# Shaping a minibinder for a MarR family regulator

The target is a DNA-binding transcriptional regulator of the MarR family from Micromonosporaceae, or possibly one domain of it. The site is a largely helical surface with adjoining loops, and the binder is a 77-residue miniprotein.

Target sequence: MEFDDDAVVPWTVVRASHALSRVFTSQLAEVGLKPHLFGILATLSRNPGMSSAELARQVRVTPQSMGSLLRGLVADGLVDHPAPRRGQSLSVSLTLAGHELLGRAWPVIARMNRPAALGLTAAEAAQLNALLHRVLAATD

Starting binder: SSSGSLEGKALELAEEFKKRNPEIFDPAYESAKGWIRLAGNDKEYVSKALTLFAGVIEDEEEAEELKRRAREIVAAS

Backbone model:
């Protein structure tokens, strides 16, 4: 029954996360971008020249998985990831094509982030986001 | 970094519209700036970056104004 699980805040967050993930996947498919690839491109746009190891940590994937993902992104022309020289940090940056793909994605993300798309007022959306960040900090 | 260059004018235009529309999603604004910096003075890429950036502006009159201003600075460069 919906009343049995409605009072459990963390469970409601999990259910909301799954629902939003489906919407996110569906909406980004319109620009040919999967959510995990979007996350990589968005992170690089804020932090150009980031190391592959730091990127893996921020996106929460293993270094091996990140290596595989980056090889694909390089092959698709979306990122530059020069071969490392011994003892040097690996540096990852977006190409012009990577920026263009990400630029097509931002209007999609902006629409999903509108309070009305979440069934909320602007004040409620801001409050919800602040509360969720507090929960993230408390459960870190 | 030269304000007389296409790159400089485009960065100033993006900043102006971010200030006029503070609700613009910050990561989208940072992304647009990075794209413009990489594009430099390339008219086609700067125009595309500003046009797609306008797509995050909810106020349609503001979005159209940004696109108009972008066309003006590209044409003048």
């Amino acid at each position: 029954m919906e009343f049995d699980d409605d009072a459990v805040v963390p469970w409601t967050v999990v259910r909301a996360s799954h629902a939003l993930s489906r919407v996110f996947t569906s909406q980004l498919a319109e620009v040919g971008l999967k959510p995990h690839l979007f996350g990589i491109l968005a992170t690089l746009s804020r932090n150009p020249g980031m190391s592959s190891a730091e990127l893996a940590r921020q996106v929460r994937v293993t270094p091996q998985s990140m290596g595989s993902l980056l090889r694909g992104l390089v092959a698709d022309g979306l990122v530059d990831h020069p071969a490392p020289r011994r003892g040097q940090s690996l540096s990852v940056s977006l190409t012009l094509a990577g920026h263009e793909l990400l630029g097509r994605a931002w209007p999609v993300i902006a629409r999903m982030n509108r309070p009305a798309a979440l069934g909320l007022t602007a004040a409620e959306a801001a409050q919800l986001n602040a509360l969720l960040h507090r929960v993230l900090a408390a459960t870190d | 970094s030269s304000s007389g260059s296409l790159e400089g004018k485009a960065l100033e235009l993006a900043e102006e519209f971010k200030k006029r529309n503070p609700e613009i999603f910050d990561p989208a604004y940072e992304s647009a700036k990075g794209w413009i910096r990489l594009a430099g003075n390339d008219k086609e890429y700067v125009s595309k970056a500003l046009t797609l950036f306008a797509g995050v502006i909810e106020d349609e009159e503001e979005a159209e104004e940004l696109k108009r201003r972008a066309r003006e600075i590209v044409a003048a460069s």

At the outset, binder Phe25, Pro27, Ala28, Ser31 and Val56 surround target Trp106. Binder Trp35, Leu38, Tyr45 and Leu52 meet target residues from Thr95 to Arg104, binder Lys48 forms a salt bridge with target Glu100, and binder Glu58 touches target Arg114.

All structures and changes in binding here come from computation, not measurement. Every replacement is in the binder, and each variant is built from and compared with the template, the best design so far.

## Ser31 to Arg, Leu52 to Lys

Problem: What follows from Ser31 to Arg in helix 2 and Leu52 to Lys in helix 3?

Solution: A large predicted loss. In the template, Ser31 hydrogen-bonds to target Trp106, and Leu52 rests against target Gly103 and Arg104. The variant cannot be placed reliably, so crowding by arginine and repulsion between lysine and target Arg104 are only possibilities.

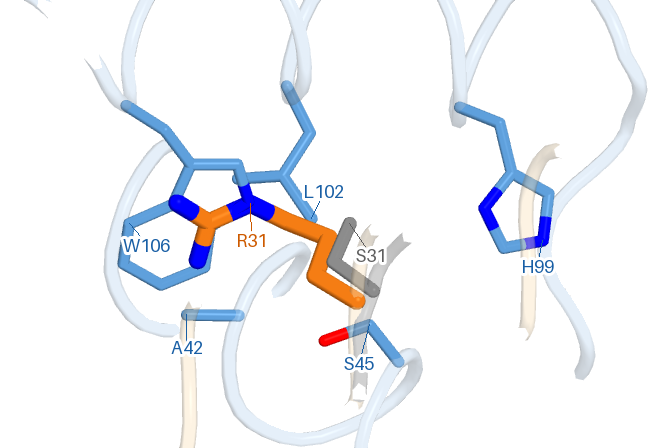
Ser31 to Arg, overlaid on the template's pose, with the old side chain gray, the new one orange and target residues including Ser45, Leu102 and Trp106 blue. Here and below, any dashes link polar atoms that lie close in one sampled model; a bond that most other predictions lack is treated as absent in the text.

## Val56 to Leu, Glu58 to Leu

Problem: How does Val56 to Leu in helix 3 fare alongside Glu58 to Leu in the following loop?

Solution: The variant underperforms in silico. Leu56 keeps valine's contacts with target Trp106 and Pro107, but Leu58 only grazes target Arg114, and binder Lys48 loses its packing against target Glu100. Removing an acid beside an arginine may be the cost, though neither replacement is isolated.

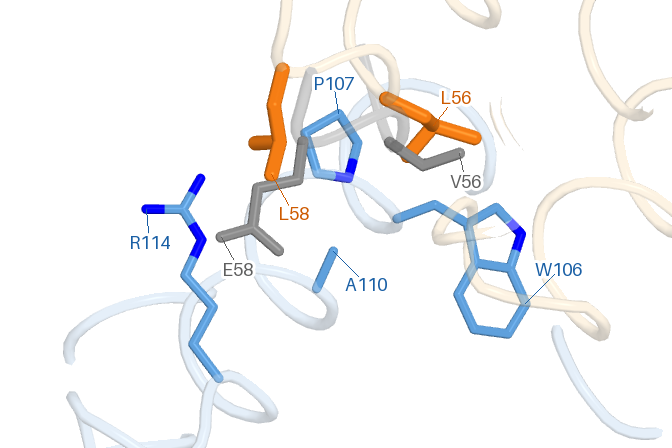
Val56 to Leu and Glu58 to Leu, with target Trp106, Pro107, Ala110 and Arg114.

## Pro27 to Tyr, Ser31 to Phe

Problem: What do Pro27 to Tyr and Ser31 to Phe, both in helix 2, do?

Solution: Together they underperform heavily in silico. Both original residues lie against target Trp106, and the variant has no dependable bound structure. There may be too little room for aromatic rings here, and phenylalanine cannot supply serine's hydrogen bond.

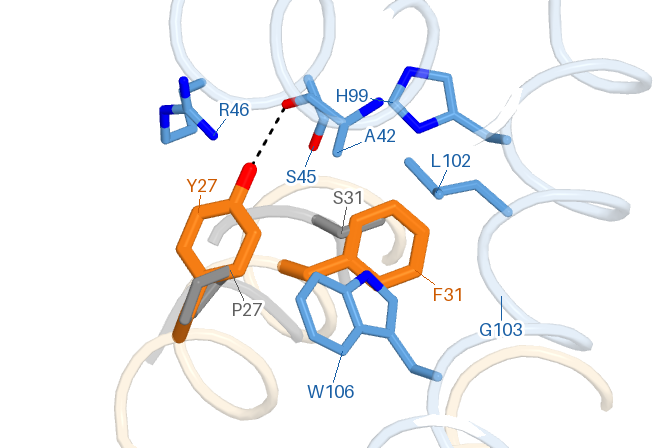
Pro27 to Tyr and Ser31 to Phe, with target residues including Ser45, Arg46 and Trp106.

## Phe25 to Val, Ser31 to Thr

Problem: What comes of Phe25 to Val, in the loop before helix 2, with Ser31 to Thr?

Solution: Predicted binding is about level, and the template stays. Val25 keeps phenylalanine's contact with target Trp106 but loses target Ile109. Thr31 retains the hydrogen bond to target Trp106, adds one to target Ser45 and touches target Leu102. These effects may offset each other.

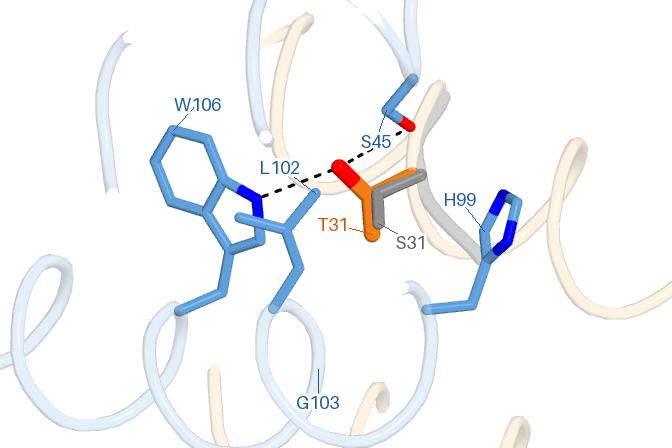
Ser31 to Thr, with target residues including Ser45, Leu102 and Trp106.

## Asp26 to Trp, Val56 to Trp

Problem: How does the design respond to Asp26 to Trp in helix 2 plus Val56 to Trp?

Solution: The predicted loss is large. Asp26 has no lasting contact with the target, whereas Val56 sits against target Trp106 and Pro107. Tryptophan may be too bulky for valine's place, but no trustworthy complex emerges to show this.

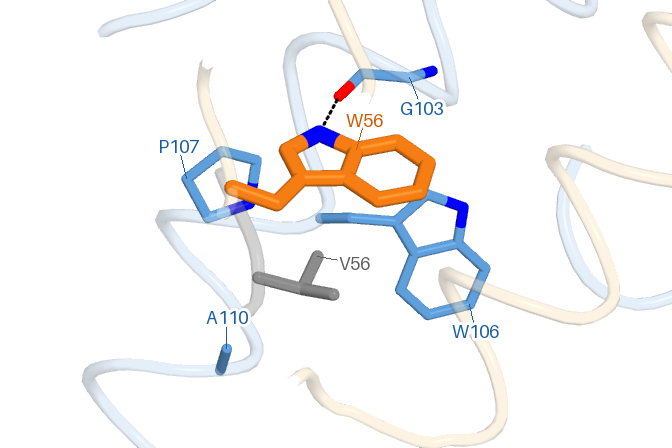
Val56 to Trp, with target Gly103, Trp106, Pro107 and Ala110.

## Val56 to Ser

Problem: What does Val56 to Ser do alone?

Solution: It underperforms by a wide margin in silico. Serine scarcely reaches target Trp106 and Pro107, which valine covers. New contacts, from binder Phe25 to target Asn113 and binder Leu52 to target Glu100, do not compensate. Position 56 appears to need enough nonpolar surface to meet those rings.

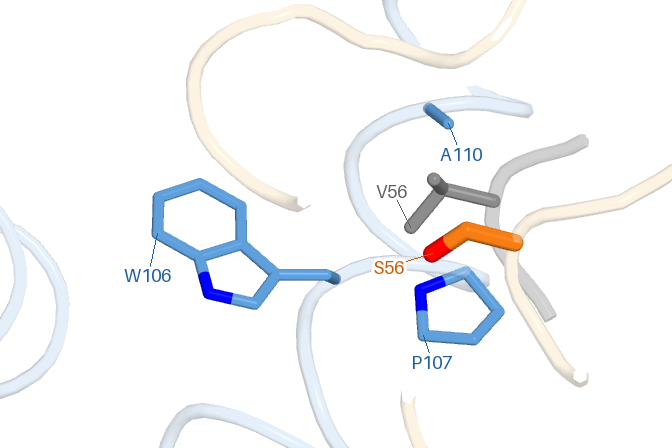
Val56 to Ser, with target Trp106, Pro107 and Ala110.

## Gly34 to Asn, Val56 to Met

Problem: Where do Gly34 to Asn in helix 2 and Val56 to Met leave the design?

Solution: Roughly tied in silico, so the template stands. Gly34 only brushes target His99, while Asn34 hydrogen-bonds to the backbone of target Ser45. Flexible Met56 preserves the contacts with target Trp106 and Pro107, but binder Glu58 loses its packing against target Arg114, perhaps cancelling any benefit.

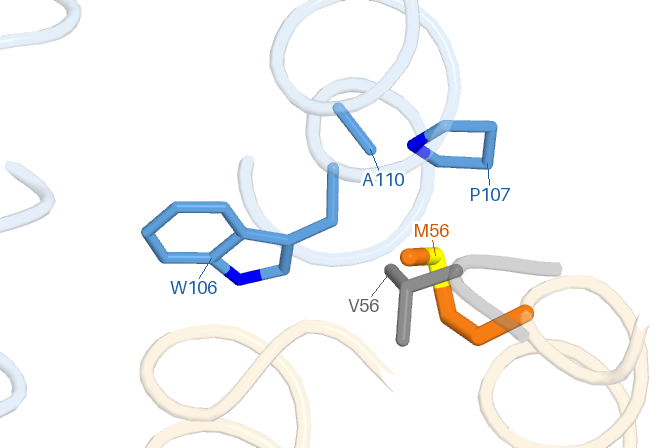
Val56 to Met, with target Trp106, Pro107 and Ala110.

## Asp26 to Ala, Val56 to Trp

Problem: What happens when Asp26 to Ala accompanies Val56 to Trp?

Solution: A large predicted loss follows. Position 26 still has no steady partner. Trp56 touches target Gly103, Trp106 and Pro107 and hydrogen-bonds to that glycine's backbone. Among other shifts, binder Leu38 leaves target Thr95 and Leu96 for His99, and binder Lys48 moves its packing from target Glu100 to Leu96. The large ring may be pushing the binder out of register.

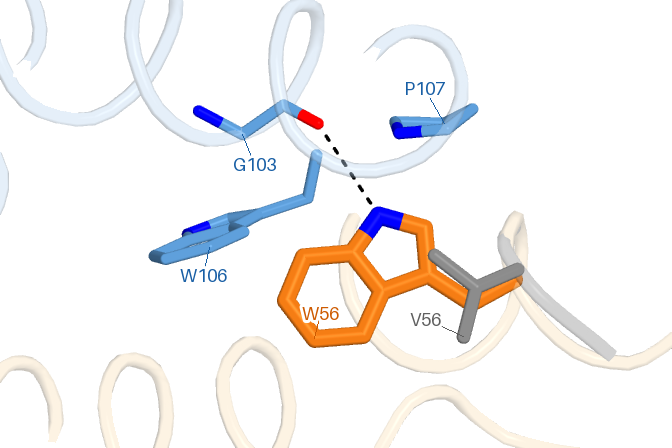
Val56 to Trp, with the template overlaid on the variant's pose beside target Gly103, Trp106 and Pro107.

## Glu58 to Arg

Problem: What is the effect of the charge reversal Glu58 to Arg?

Solution: The variant underperforms severely in silico. Arg58 still touches target Arg114, but now sets one positive charge beside another, and binder Leu38 slips off target Thr95 and Leu96. Repulsion is the likely cause.

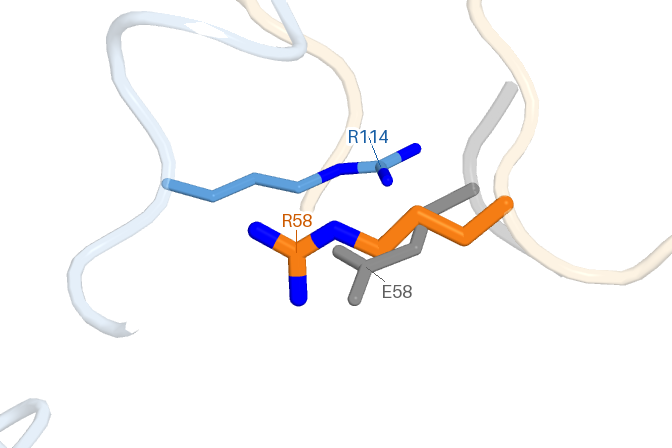
Glu58 to Arg, with target Arg114.

## Gly34 to Asn, Trp35 to Lys

Problem: How do the helix 2 replacements Gly34 to Asn and Trp35 to Lys fare?

Solution: They bring a large predicted loss. Trp35 lies across target His99 and Glu100 in the template, and the variant finds no convincing placement. Since Asn34 is tolerated alongside Met56, suspicion falls on exchanging a flat ring for a flexible, charged chain.

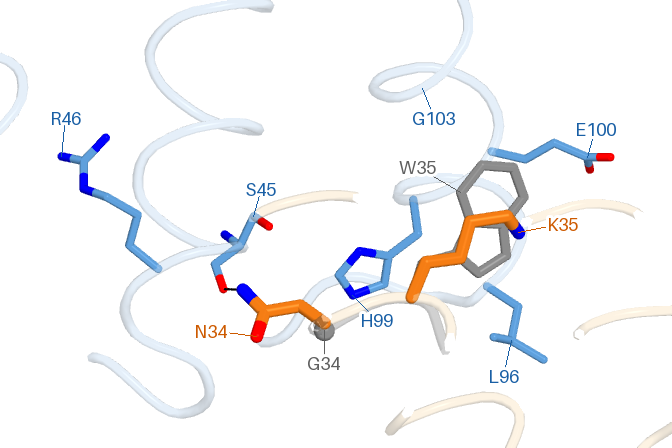
Gly34 to Asn and Trp35 to Lys, with target residues including Ser45, His99 and Glu100.

## Phe25 to Ser, Pro27 to Ser

Problem: What results from Phe25 to Ser with Pro27 to Ser?

Solution: This pair greatly underperforms in silico. Both original residues touch target Trp106, and Phe25 also reaches target Ile109. The variant's bound arrangement is uncertain, but small polar serines probably strip nonpolar cover from this patch and may loosen the start of helix 2.

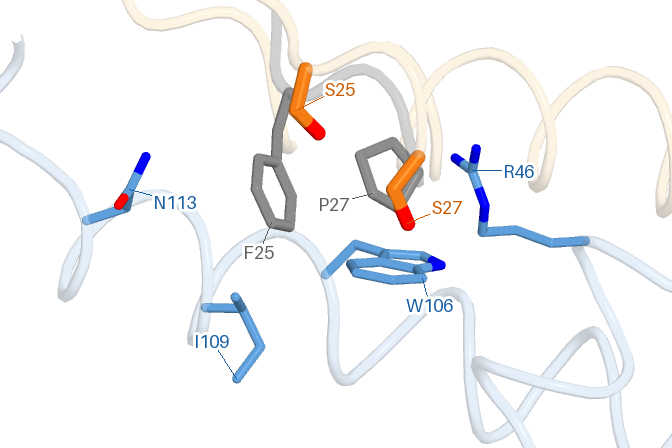
Phe25 to Ser and Pro27 to Ser, overlaid on the template's pose, with target Arg46, Trp106, Ile109 and Asn113.

## Gly34 to Ala

Problem: What does adding a methyl group through Gly34 to Ala do?

Solution: It gives a predicted gain, and this variant becomes the template. Like glycine, Ala34 only brushes target His99, and it also grazes target Ser45, so contacts explain little. Alanine favors helices more than glycine does and may steady helix 2.

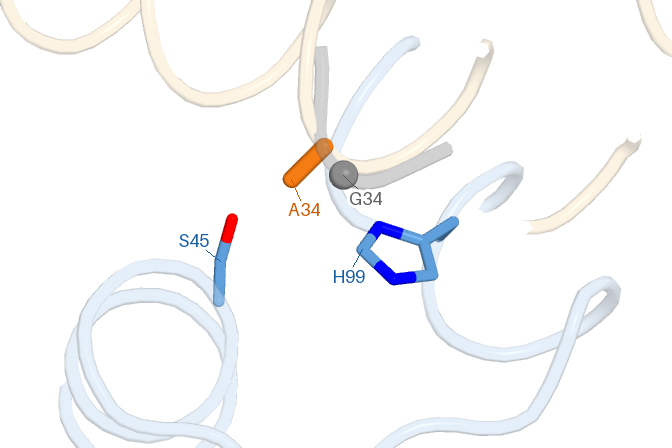
Gly34 to Ala, with target Ser45 and His99.

## Leu38 to Lys, Val56 to Thr

Problem: How does Leu38 to Lys in helix 2 fare with Val56 to Thr?

Solution: The variant outperforms the template in silico, and both replacements carry forward. Lys38 keeps leucine's contact with target Leu96 and adds target His99, while binder Trp35 now reaches target Gly103. Thr56 meets target Trp106, Pro107 and Ala110, as Val56 does in the Ala34 template. Unlike serine, threonine retains valine's branched shape, which probably preserves the fit. Neither replacement can be credited alone.

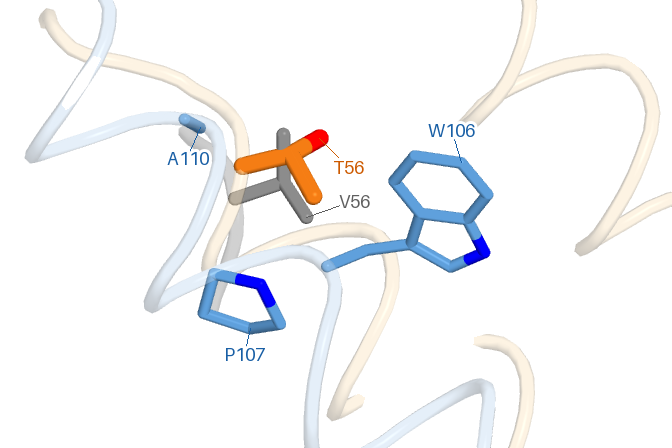
Val56 to Thr, with target Trp106, Pro107 and Ala110.

## Gly55 to Tyr

Problem: What follows from Gly55 to Tyr in helix 3?

Solution: A large predicted loss. Tyrosine rests on target Pro107, which glycine hardly reaches. Binder Phe25 also picks up target Ala110, and binder Glu58 gains a salt bridge with target Arg114. These added contacts do not explain the result, although the ring's bulk could strain the fit.

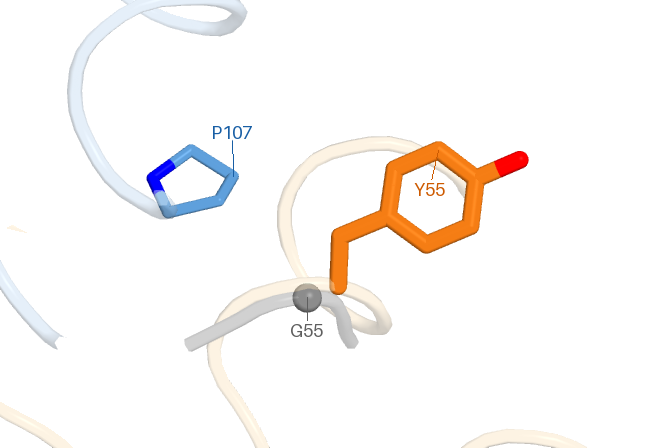
Gly55 to Tyr, with target Pro107.

## Phe25 to Pro, Trp35 to Phe

Problem: What comes of Phe25 to Pro together with Trp35 to Phe?

Solution: A predicted gain makes this the new template. Position 25 trades target Trp106 and Ile109 for Ala110. Phe35 keeps target His99 and Glu100 and exchanges target Gly103 for Leu96, while binder Leu52 gains target Glu100. Proline may stiffen the loop and the smaller aromatic ring may sit more snugly, but their shares cannot be separated.

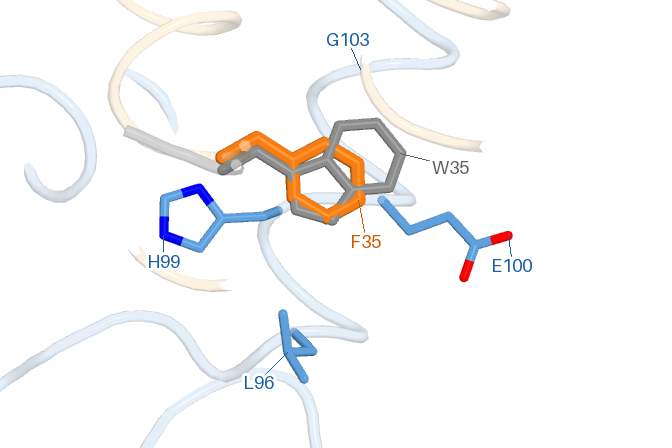
Trp35 to Phe, with target Leu96, His99, Glu100 and Gly103.

## Gly55 to Ser

Problem: How does the design respond to Gly55 to Ser?

Solution: Predicted binding is essentially unchanged, and the template keeps glycine. Gly55 only skims target Pro107 and Arg114. Serine makes fuller contact with that proline, but binder Thr56 loses target Ala110, possibly an even trade.

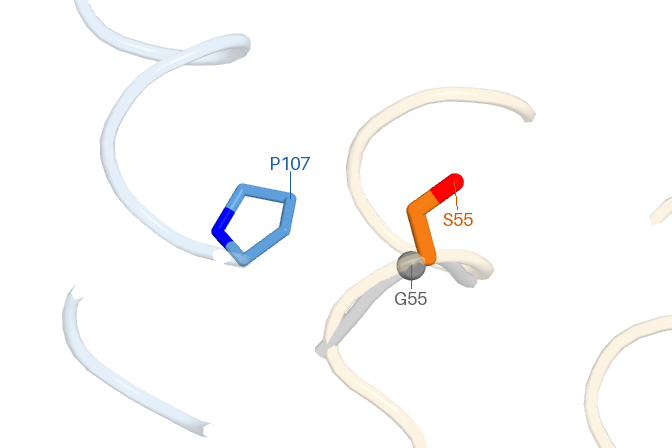
Gly55 to Ser, with target Pro107.

## Phe35 to Trp, Lys38 to Leu

Problem: What happens when Phe35 to Trp and Lys38 to Leu restore the starting residues there?

Solution: The variant underperforms in silico and is set aside. Trp35 exchanges target Leu96 for Gly103. Leu38 keeps target Leu96 but lacks lysine's contacts with target Thr95 and His99, and binder Leu52 loses target Glu100. Phe35 and Lys38 seem to cover this patch better as a pair.

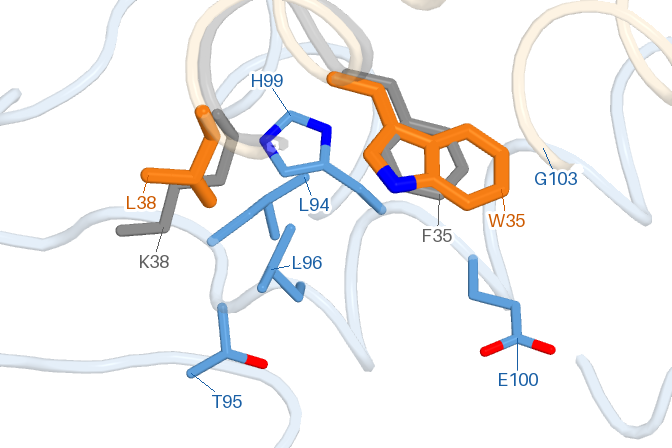
Phe35 to Trp and Lys38 to Leu, with target residues including Thr95, Leu96, His99 and Glu100.

## The resulting design

The best design carries Phe25 to Pro, Gly34 to Ala, Trp35 to Phe, Leu38 to Lys and Val56 to Thr. It far outperforms the starting binder in silico, and its interface is predicted with confidence.

Final binder: SSSGSLEGKALELAEEFKKRNPEIPDPAYESAKAFIRKAGNDKEYVSKALTLFAGTIEDEEEAEELKRRAREIVAAS

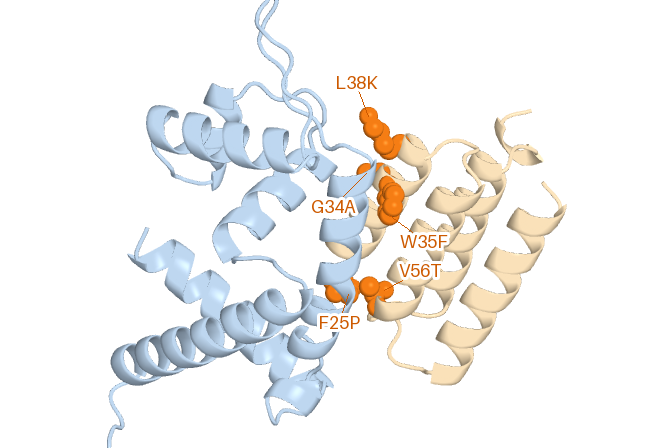
The final complex, with the target pale blue, the binder pale orange and the side chains that differ from the start as orange spheres.

## What this target wants from a binder

The predictions favor compact side chains around target Trp106: binder Pro27 and Ala28, with a small hydrogen-bonding residue at 31. Binder position 56 suits a medium-sized side chain that reaches target Trp106 and Pro107, such as threonine or valine. Pro25 supplies contact with nearby target Ala110.

Across target Thr95, Leu96, His99 and Glu100, they favor an aromatic ring at binder position 35 and a long side chain at 38, with phenylalanine and lysine in the best design. Binder Tyr45 and Leu52 add packing, and Lys48 supplies the salt bridge to target Glu100. Alanine is preferred to glycine at binder position 34, and Glu58 suits the positive charge of target Arg114.

The predictions argue directly against binder Tyr55, Ser56 and Arg58. On the weaker evidence of paired replacements, they also disfavor bulky residues at 27 and 31, serines at both 25 and 27, lysine at 35 or 52, and tryptophan at 56. Added contacts alone do not ensure a predicted gain, and side-chain size, shape and charge appear to matter more.